Side-chain substitutions in a minibinder against a LAGLIDADG homing endonuclease

The starting design is a 64-residue, three-helix minibinder that lays its second and third helices along a largely nonpolar helical stretch of its target, a LAGLIDADG homing endonuclease from Enterobacteriaceae. All structures and changes in binding described here are computational predictions, not laboratory measurements.

Target sequence: MDTDFWKDFFDCFLNSWLPGIVTFALGILYSSIVEKRKLRQKLKNDLLEIFIPVFNSGNKITFEIAENTYKKMNGTFNTYQRIYPGIFKREAEKRLSELLTEGFIIKGNINKKFFEPDDIEKLIKAL

Starting binder sequence: QIYEIMKKKLKYRIKKKKEENGDGDDDDDKILDMLLSIFEFTVEINPAFAYVVYFQINVIIDQQ

Computed backbone of the complex, before any changes:
Amino acid sequence: MDTDFWKDFFDCFLNSWLPGIVTFALGILYSSIVEKRKLRQKLKNDLLEIFIPVFNSGNKITFEIAENTYKKMNGTFNTYQRIYPGIFKREAEKRLSELLTEGFIIKGNINKKFFEPDDIEKLIKAL
Amino acid sequence: QIYEIMKKKLKYRIKKKKEENGDGDDDDDKILDMLLSIFEFTVEINPAFAYVVYFQINVIIDQQ
């Protein structure tokens, strides 16, 4: 088999096919990045929806609202963590895990640390 | 030379994007490193397409 044939084939491949393959790979990366960005926005919106009753309660959060918010947050966190590995940024995952481990009720009282609007906004921005 | 200028500009943009990402997403930082490697590979193998690949990489960085 002629070595000049293989050199000509390799040169043709690099000039004709390789740029198309590179462009295709970049297209796949672009689509993956956009999909991940859309999924993170959906996660952010889902979490904001869960906090609507907390925002509406102002400083007068009830035990029922706190328990319902905790259950929804725990369910959403576990679902996204299981189905979409890597969707949570490290800071957001740490904060969510800490809040879900502490719980919304501490020593018979509502854990106000979790229900402060500024803390909720920081959590949502961390996503 | 023009390719070294493009490379330096991409390194700067990637560094700035990693700073914006902070310590929050190692997967996003890996993608940025991959983009730089792809540009370097393109320049080495077929420099005629360096500008097209450079443009595409900048568009991808903008979406991060």

From the binder's second helix, Ile31 rests on target Ile33, Ile38 on Leu26, and Phe41 and Ile45 on Leu18. From the third, Phe49 meets target Pro19, while Gln56, Ile57 and Ile60 gather around target Leu26. Binder Gln63 lies against target Tyr30 and hydrogen bonds to Arg37. At the edge of this surface, binder Asp25 and Asp28 form salt bridges with target Lys36 and Arg40. Every substitution below is in the binder.

Predicted binding after Asp28Pro/Gln64Glu is weaker. The variant cannot be placed reliably, so only the old contacts offer an explanation. Proline removes the charge that paired with target Lys36 and Arg40 and may disturb the second helix, while glutamate adds a charge where the terminal Gln64 lay against target Ile33. Either could be responsible, and neither is kept.

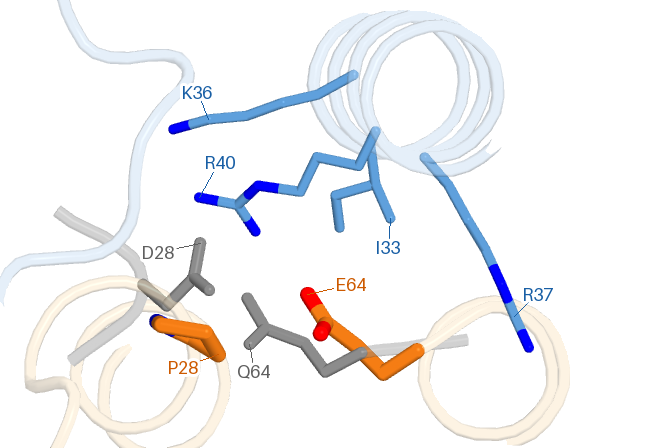
Asp28Pro/Gln64Glu near target Ile33, Lys36, Arg37 and Arg40, with old side chains in gray, new ones in orange and target residues in blue. Throughout, dashed lines are the polar contacts of just the one model drawn; only those that persist from model to model count as bonds in the text.

Phe41Leu/Ile45Tyr is a probable wash. In the second helix, leucine preserves the contact of Phe41 with target Leu18, whereas Tyr45 keeps target Leu14 but leaves Leu18. New packing on target Val22 and Leu29 may offset a lost hydrogen bond from binder Asn46. The starting design stays.

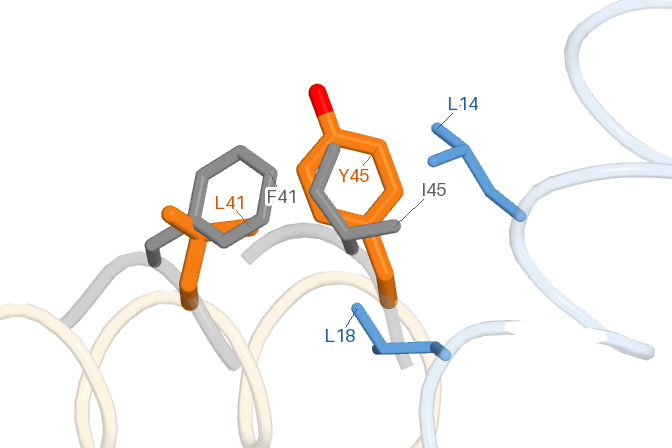
Phe41Leu/Ile45Tyr beside target Leu14 and Leu18.

Asp23Trp/Asp25Glu amounts to a neutral change in the prediction and is set aside. In the loop before the second helix, Trp23 settles against target Glu91, and Glu25 exchanges the salt bridges to target Lys36 and Arg40 for a hydrogen bond from its backbone to Arg90. Conserving a charge evidently need not conserve its partners.

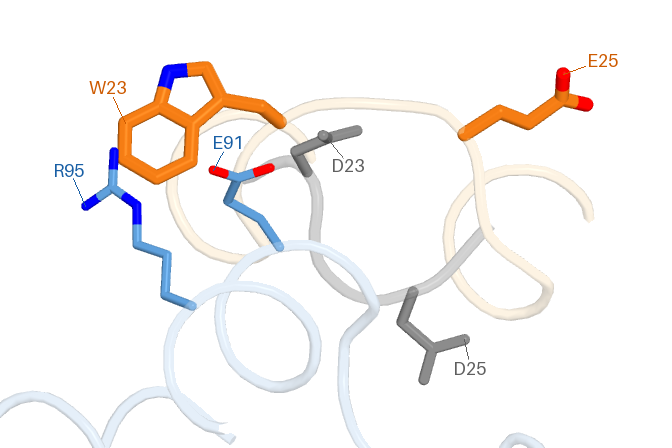
Asp23Trp/Asp25Glu near target Glu91 and Arg95, with the old binder laid onto the new pose.

As modelled, Asp23Ala/Phe49Tyr appears to be neutral. Ala23, like the aspartate, only grazes target Arg90. Tyr49 keeps a ring on target Pro19 and adds a hydrogen bond to the backbone of Asn15, which may do little more than replace a bond to water. The pair is not retained.

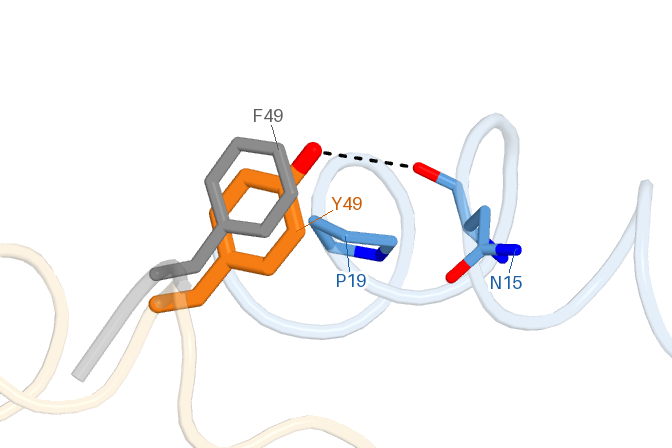
Phe49Tyr beside target Asn15 and Pro19.

The Asn46Phe/Ile57Val variant is predicted to perform on par with the best design so far, still the starting sequence. In the loop between the contacting helices, Phe46 trades a hydrogen bond to the backbone of target Leu14 for packing on Asn15, Leu18 and Pro19. The shorter Val57 draws away from target Leu26, so gains and losses may cancel.

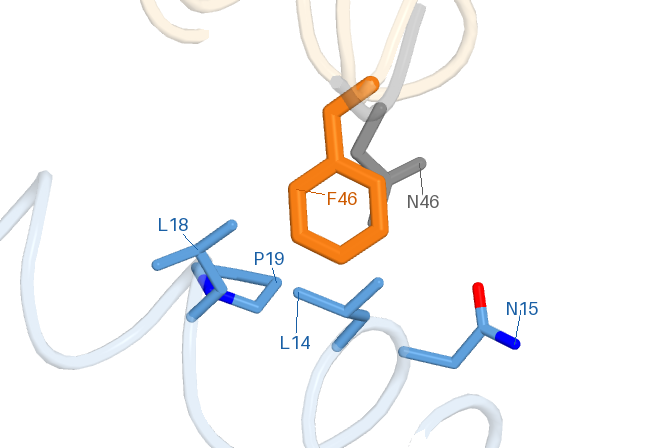
Asn46Phe among target Leu14, Asn15, Leu18 and Pro19.

Computed binding after Thr42Ile/Gln64Phe is stronger, and this variant becomes the best design so far. Thr42, in the second helix, scarcely reached target Val22; isoleucine replaces its hydroxyl with a larger hydrocarbon group and packs there. Phe64 covers target Ile33, as the glutamine did. Both substitutions match nonpolar side chains to nonpolar surface, a plausible source of the gain, although their shares cannot be separated. Elsewhere, binder Ile31 shifts from target Ile33 to Leu29, binder Gln56 hydrogen bonds to the backbone of target Thr23, and binder Ile57 loosens from target Leu26.

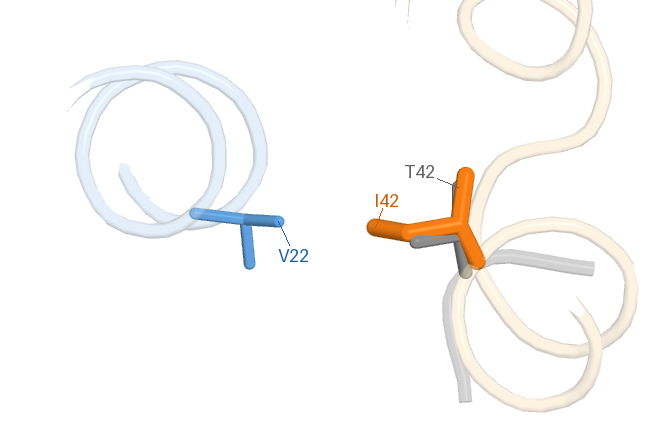
Thr42Ile beside target Val22.

Leu35Ile/Phe64Leu probably makes no difference to modelled binding and is not adopted. Either isomer at position 35 only brushes target Leu26 and Leu29. Leu64 still covers target Ile33, suggesting that this contact does not require an aromatic ring.

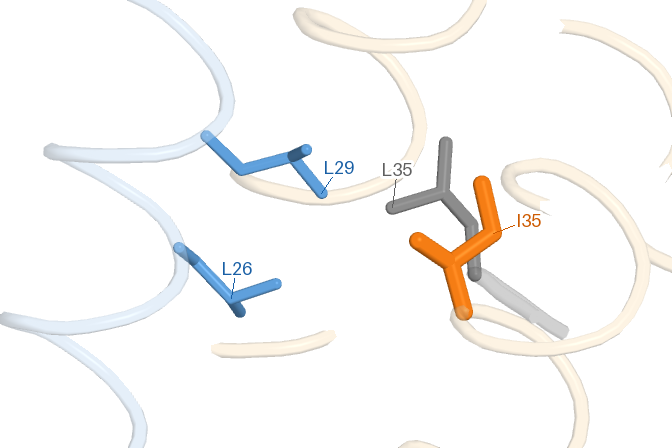
Leu35Ile near target Leu26 and Leu29.

The computed result for Gly24Asp/Asp25Tyr is a neutral change. Asp24 gives up the backbone pairing with target Arg90 and lies against Lys89 and Glu91, close to the latter's like charge. Tyr25 replaces the salt bridge to target Arg40 with packing on that residue. Added surface contact may compensate for poorer electrostatics, and the loop stays as it was.

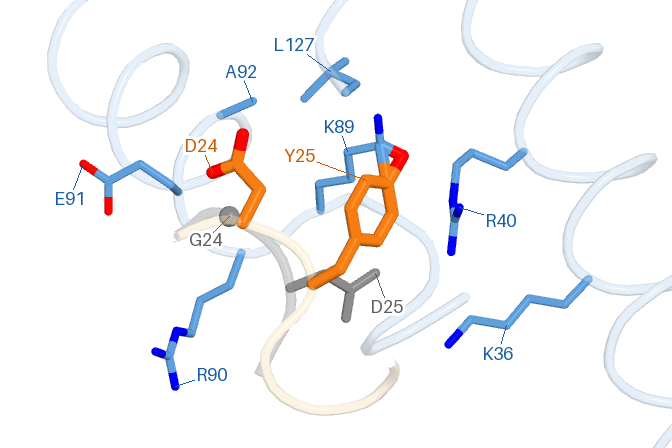
Gly24Asp/Asp25Tyr with target residues including Lys36, Arg40, Lys89, Arg90 and Glu91.

Asn46Arg/Gln56Thr appears to compromise predicted binding and is discarded. Asn46 had packed on target Asn15 and Pro19 and bonded to the Asn15 backbone; arginine hydrogen bonds to Asn15, touches Leu14 and forms a salt bridge with target Asp11. Thr56 keeps target Leu26 but loses both packing and a hydrogen bond at Thr23. Threonine may be too short to span that gap, though the arginine could also contribute to the loss.

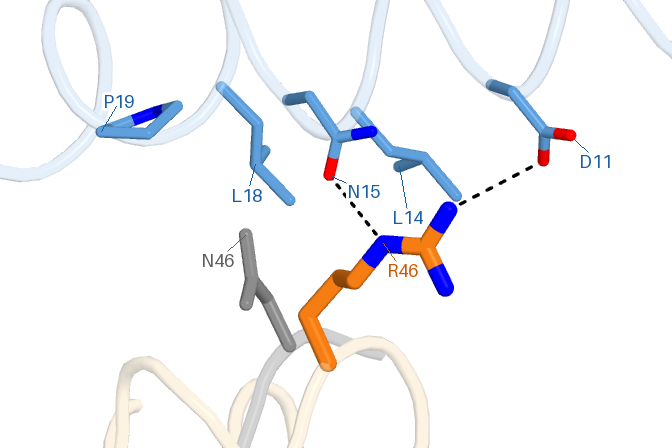
Asn46Arg with target Asp11, Leu14, Asn15, Leu18 and Pro19.

The Asn46His/Phe64Leu variant is expected to match the best design so far, which it does not replace. His46 stays on target Pro19 and bonds to the backbone of Leu14 instead of Asn15, while Leu64 again covers target Ile33. Each seems to do much the same job as its predecessor.

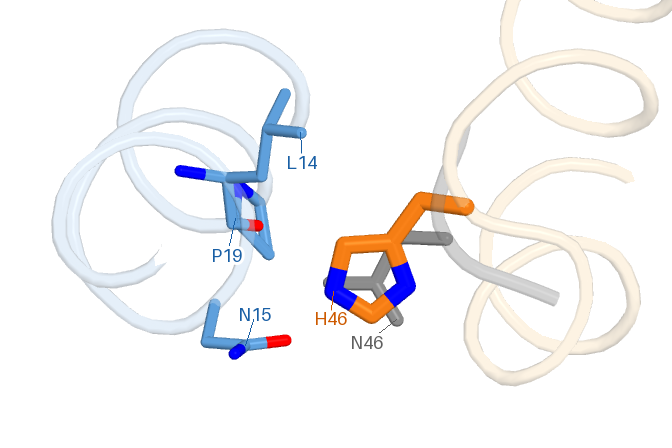
Asn46His beside target Leu14, Asn15 and Pro19.

Predicted binding after Glu4Asp/Ile45Lys is about the same, and neither substitution is kept. Position 4, in the first helix, has no lasting target contact with either acid. Lys45 lies on target Leu14 where isoleucine lay on Leu18, its methylene chain perhaps supplying enough nonpolar surface.

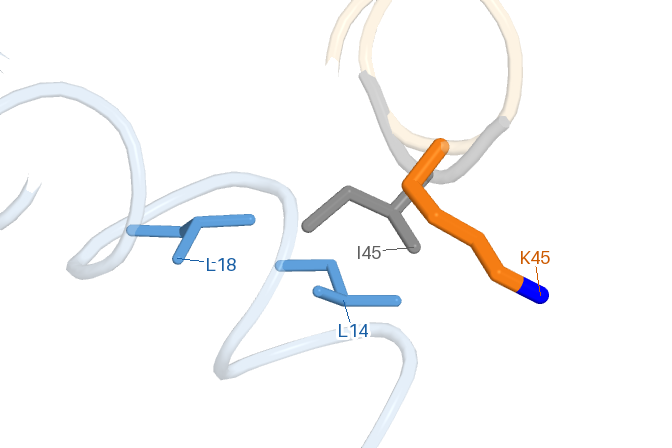
Ile45Lys beside target Leu14 and Leu18.

Met34Ser/Phe49Ala is a probable wash in the prediction and is passed over. Serine gives up only a glancing contact with target Leu29, and Ala49 still touches target Pro19. Together with the earlier tyrosine, this suggests that side-chain size matters little at position 49.

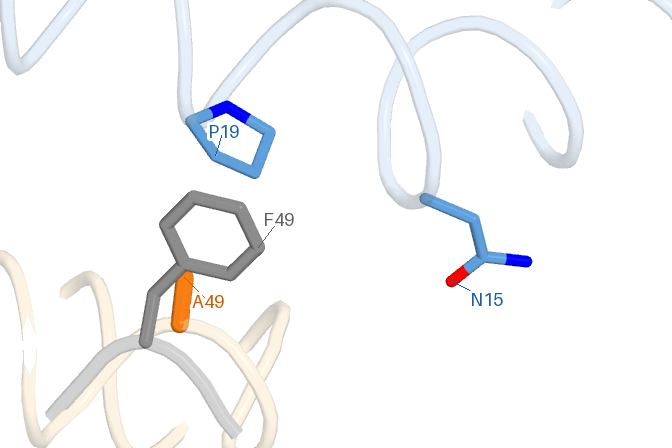
Phe49Ala beside target Asn15 and Pro19.

For Asp23Trp/Asp26Tyr, the modelled outcome is neutral. Trp23 spreads over target Glu91, Ala92, Arg95 and Ala126, but the loop's backbone hydrogen bonds to target Arg90 disappear, as does the salt bridge from binder Asp26 to that arginine. The new packing seems only to repay these polar losses, and both aspartates remain.

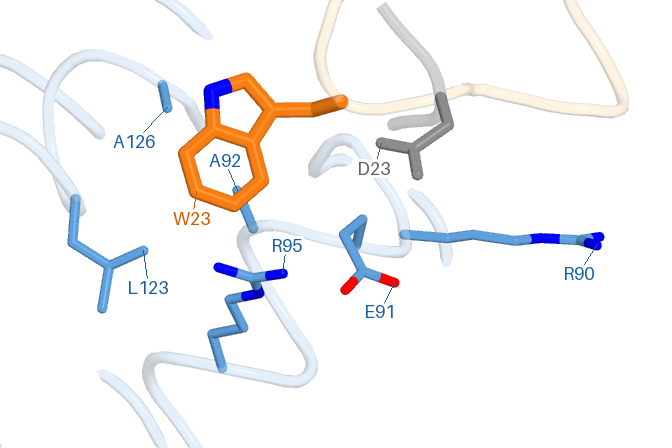
Asp23Trp with target Arg90, Glu91, Ala92, Arg95, Leu123 and Ala126.

Asn46Leu/Gln63Val appears to compromise computed binding severely and is dropped. No dependable bound arrangement emerges. The leucine side chain cannot reproduce the hydrogen bond from Asn46 to target Asn15, although phenylalanine was tolerated there earlier. Suspicion therefore leans toward Val63, which is short, less suited to a helix and perhaps unable to reach target Tyr30 and Val34 as glutamine did.

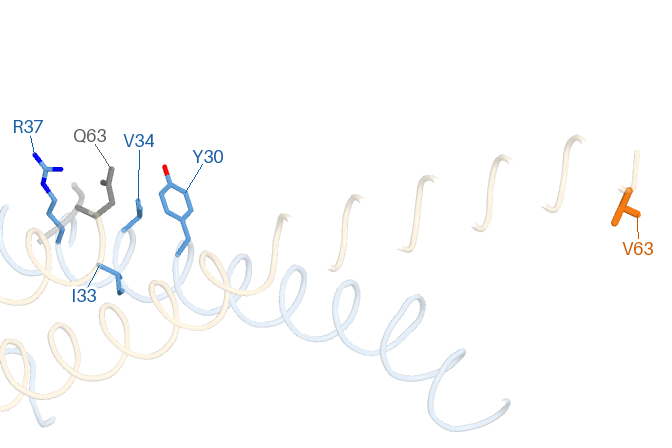
Gln63Val near target Tyr30, Ile33, Val34 and Arg37, with the variant laid onto the earlier design's pose.

The Asn46Thr/Gln56Leu variant is predicted to perform far worse than the best design so far and is rejected. Its position on the target is uncertain. Branched threonine may fit the loop beside target Asn15 and Pro19 poorly, and leucine lacks the amide with which Gln56 bonded to target Thr23. Both replacements of Gln56 accompany losses, but both come with a change at position 46, so the cause is not isolated.

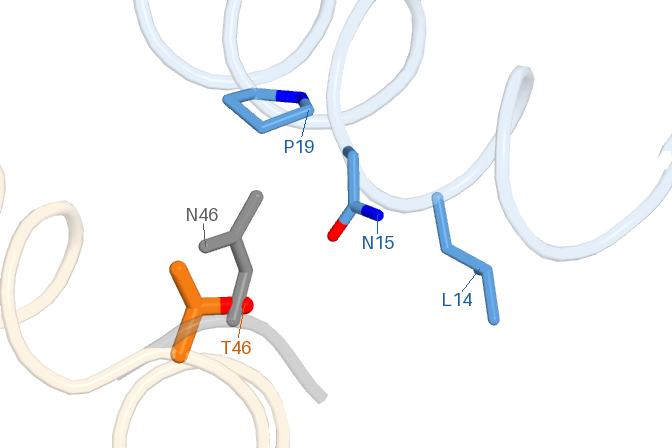
Asn46Thr near target Leu14, Asn15 and Pro19, with the variant laid onto the earlier design's pose.

Modelled binding after Ile57Tyr/Gln63Trp is much weaker, and the variant, which finds no reliable placement, is not kept. Ile57 had only skimmed target Leu26, while Gln63 fitted against target Tyr30 and Val34. Large rings at these third-helix positions may crowd the interface or disturb the binder's own fold.

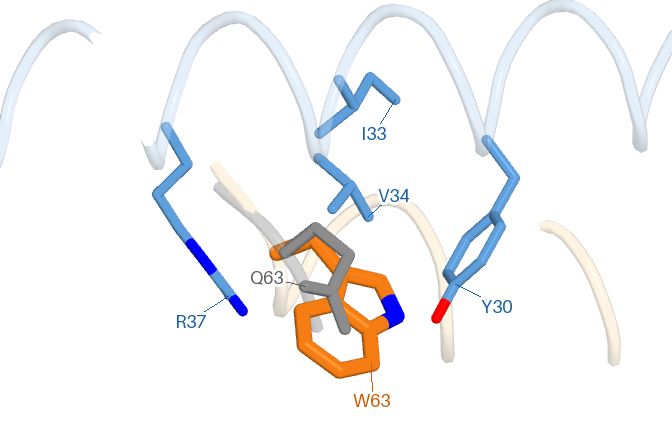
Gln63Trp near target Tyr30, Ile33, Val34 and Arg37.

Asp27Glu/Ile31Asn is a probable improvement in predicted binding and is carried forward. Early in the second helix, Asp27 hardly reached target Lys36. Glutamate, longer by a methylene group, forms a salt bridge with it and a hydrogen bond to target Tyr84. Asn31 remains on target Leu29, now joined by binder Met34 and Leu35, and binder Ile57 returns to target Leu26, although the bond from Gln56 to the target Thr23 backbone is lost. The longer reach of the acid is an attractive explanation, but Asn31 and the repacking may share the credit.

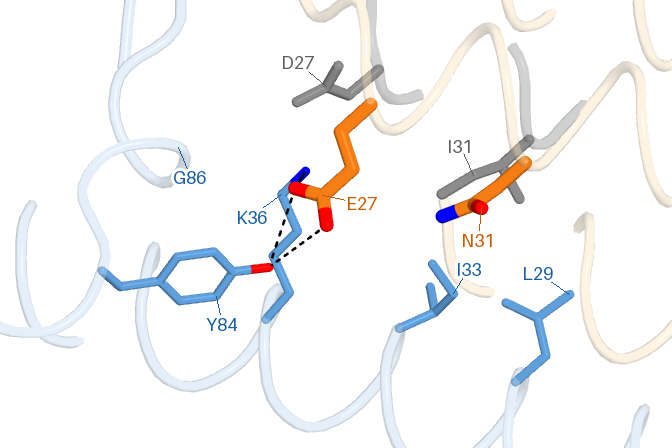
Asp27Glu/Ile31Asn with target Leu29, Ile33, Lys36, Tyr84 and Gly86.

The computed result for Tyr3His/Lys30Phe is an improvement, making this the best design so far. Neither position, in the first and second helices respectively, holds a steady contact with the target before or after. Target Arg37 gains a salt bridge with binder Asp28 and loses its hydrogen bond to binder Gln63. The contacts do not clearly explain the gain, which may be indirect.

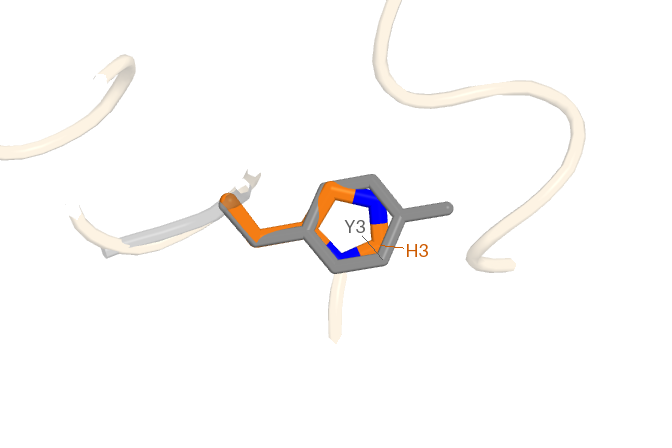
Tyr3His, with no target residue close enough to be drawn.

In the prediction, Gly24Gln/Asn31Phe appears to be neutral and is not adopted. Gln24 preserves the backbone pairing with target Arg90, adding packing on Lys89 and a hydrogen bond to the Glu91 backbone. Phe31 keeps target Leu29 and extends to Ile33. Why these additions bring no benefit is not evident from the contacts.

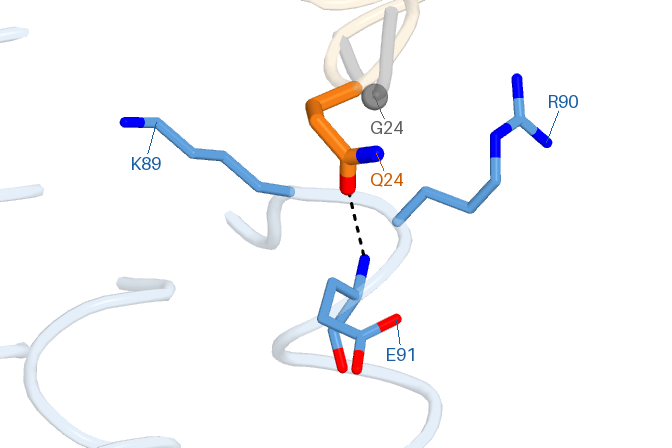
Gly24Gln beside target Lys89, Arg90 and Glu91.

The best design overall carries Tyr3His/Asp27Glu/Lys30Phe/Ile31Asn/Thr42Ile/Gln64Phe. It is predicted to bind far better than the starting design, with moderate confidence in the modelled interface.

Final binder sequence: QIHEIMKKKLKYRIKKKKEENGDGDDEDDFNLDMLLSIFEFIVEINPAFAYVVYFQINVIIDQF

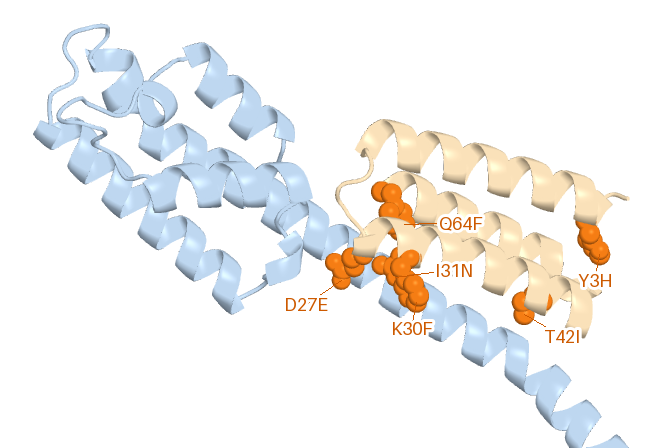
The whole final complex, with the target in pale blue, the binder in pale orange and side chains that differ from the start as orange spheres.

Against this target, the predictions favor nonpolar coverage of the helical face, with an acidic patch beside it. Binder Phe41, Ile42 and Ile45 cover target Leu18, with Ile42 also reaching Val22. Binder Asn31 and Leu35 meet target Leu29, binder Ile57 and Ile60 meet target Leu26, and phenylalanine or leucine at position 64 suits target Ile33. The acids at binder positions 25 to 28 pair with target Lys36, Arg37, Arg40 and Arg90, with glutamate providing the reach at 27.

The predictions also favor keeping glutamine at 56, against target Thr23 and Leu26, and at 63, against target Tyr30 and Val34, although this evidence comes from paired substitutions. With the same caution, they argue against proline at 28, glutamate at 64, tyrosine at 57, and arginine, leucine or threonine at 46. Positions 23, 24, 45 and 49 tolerate varied side chains, but extra bulk or hydrogen bonds there offer no predicted advantage.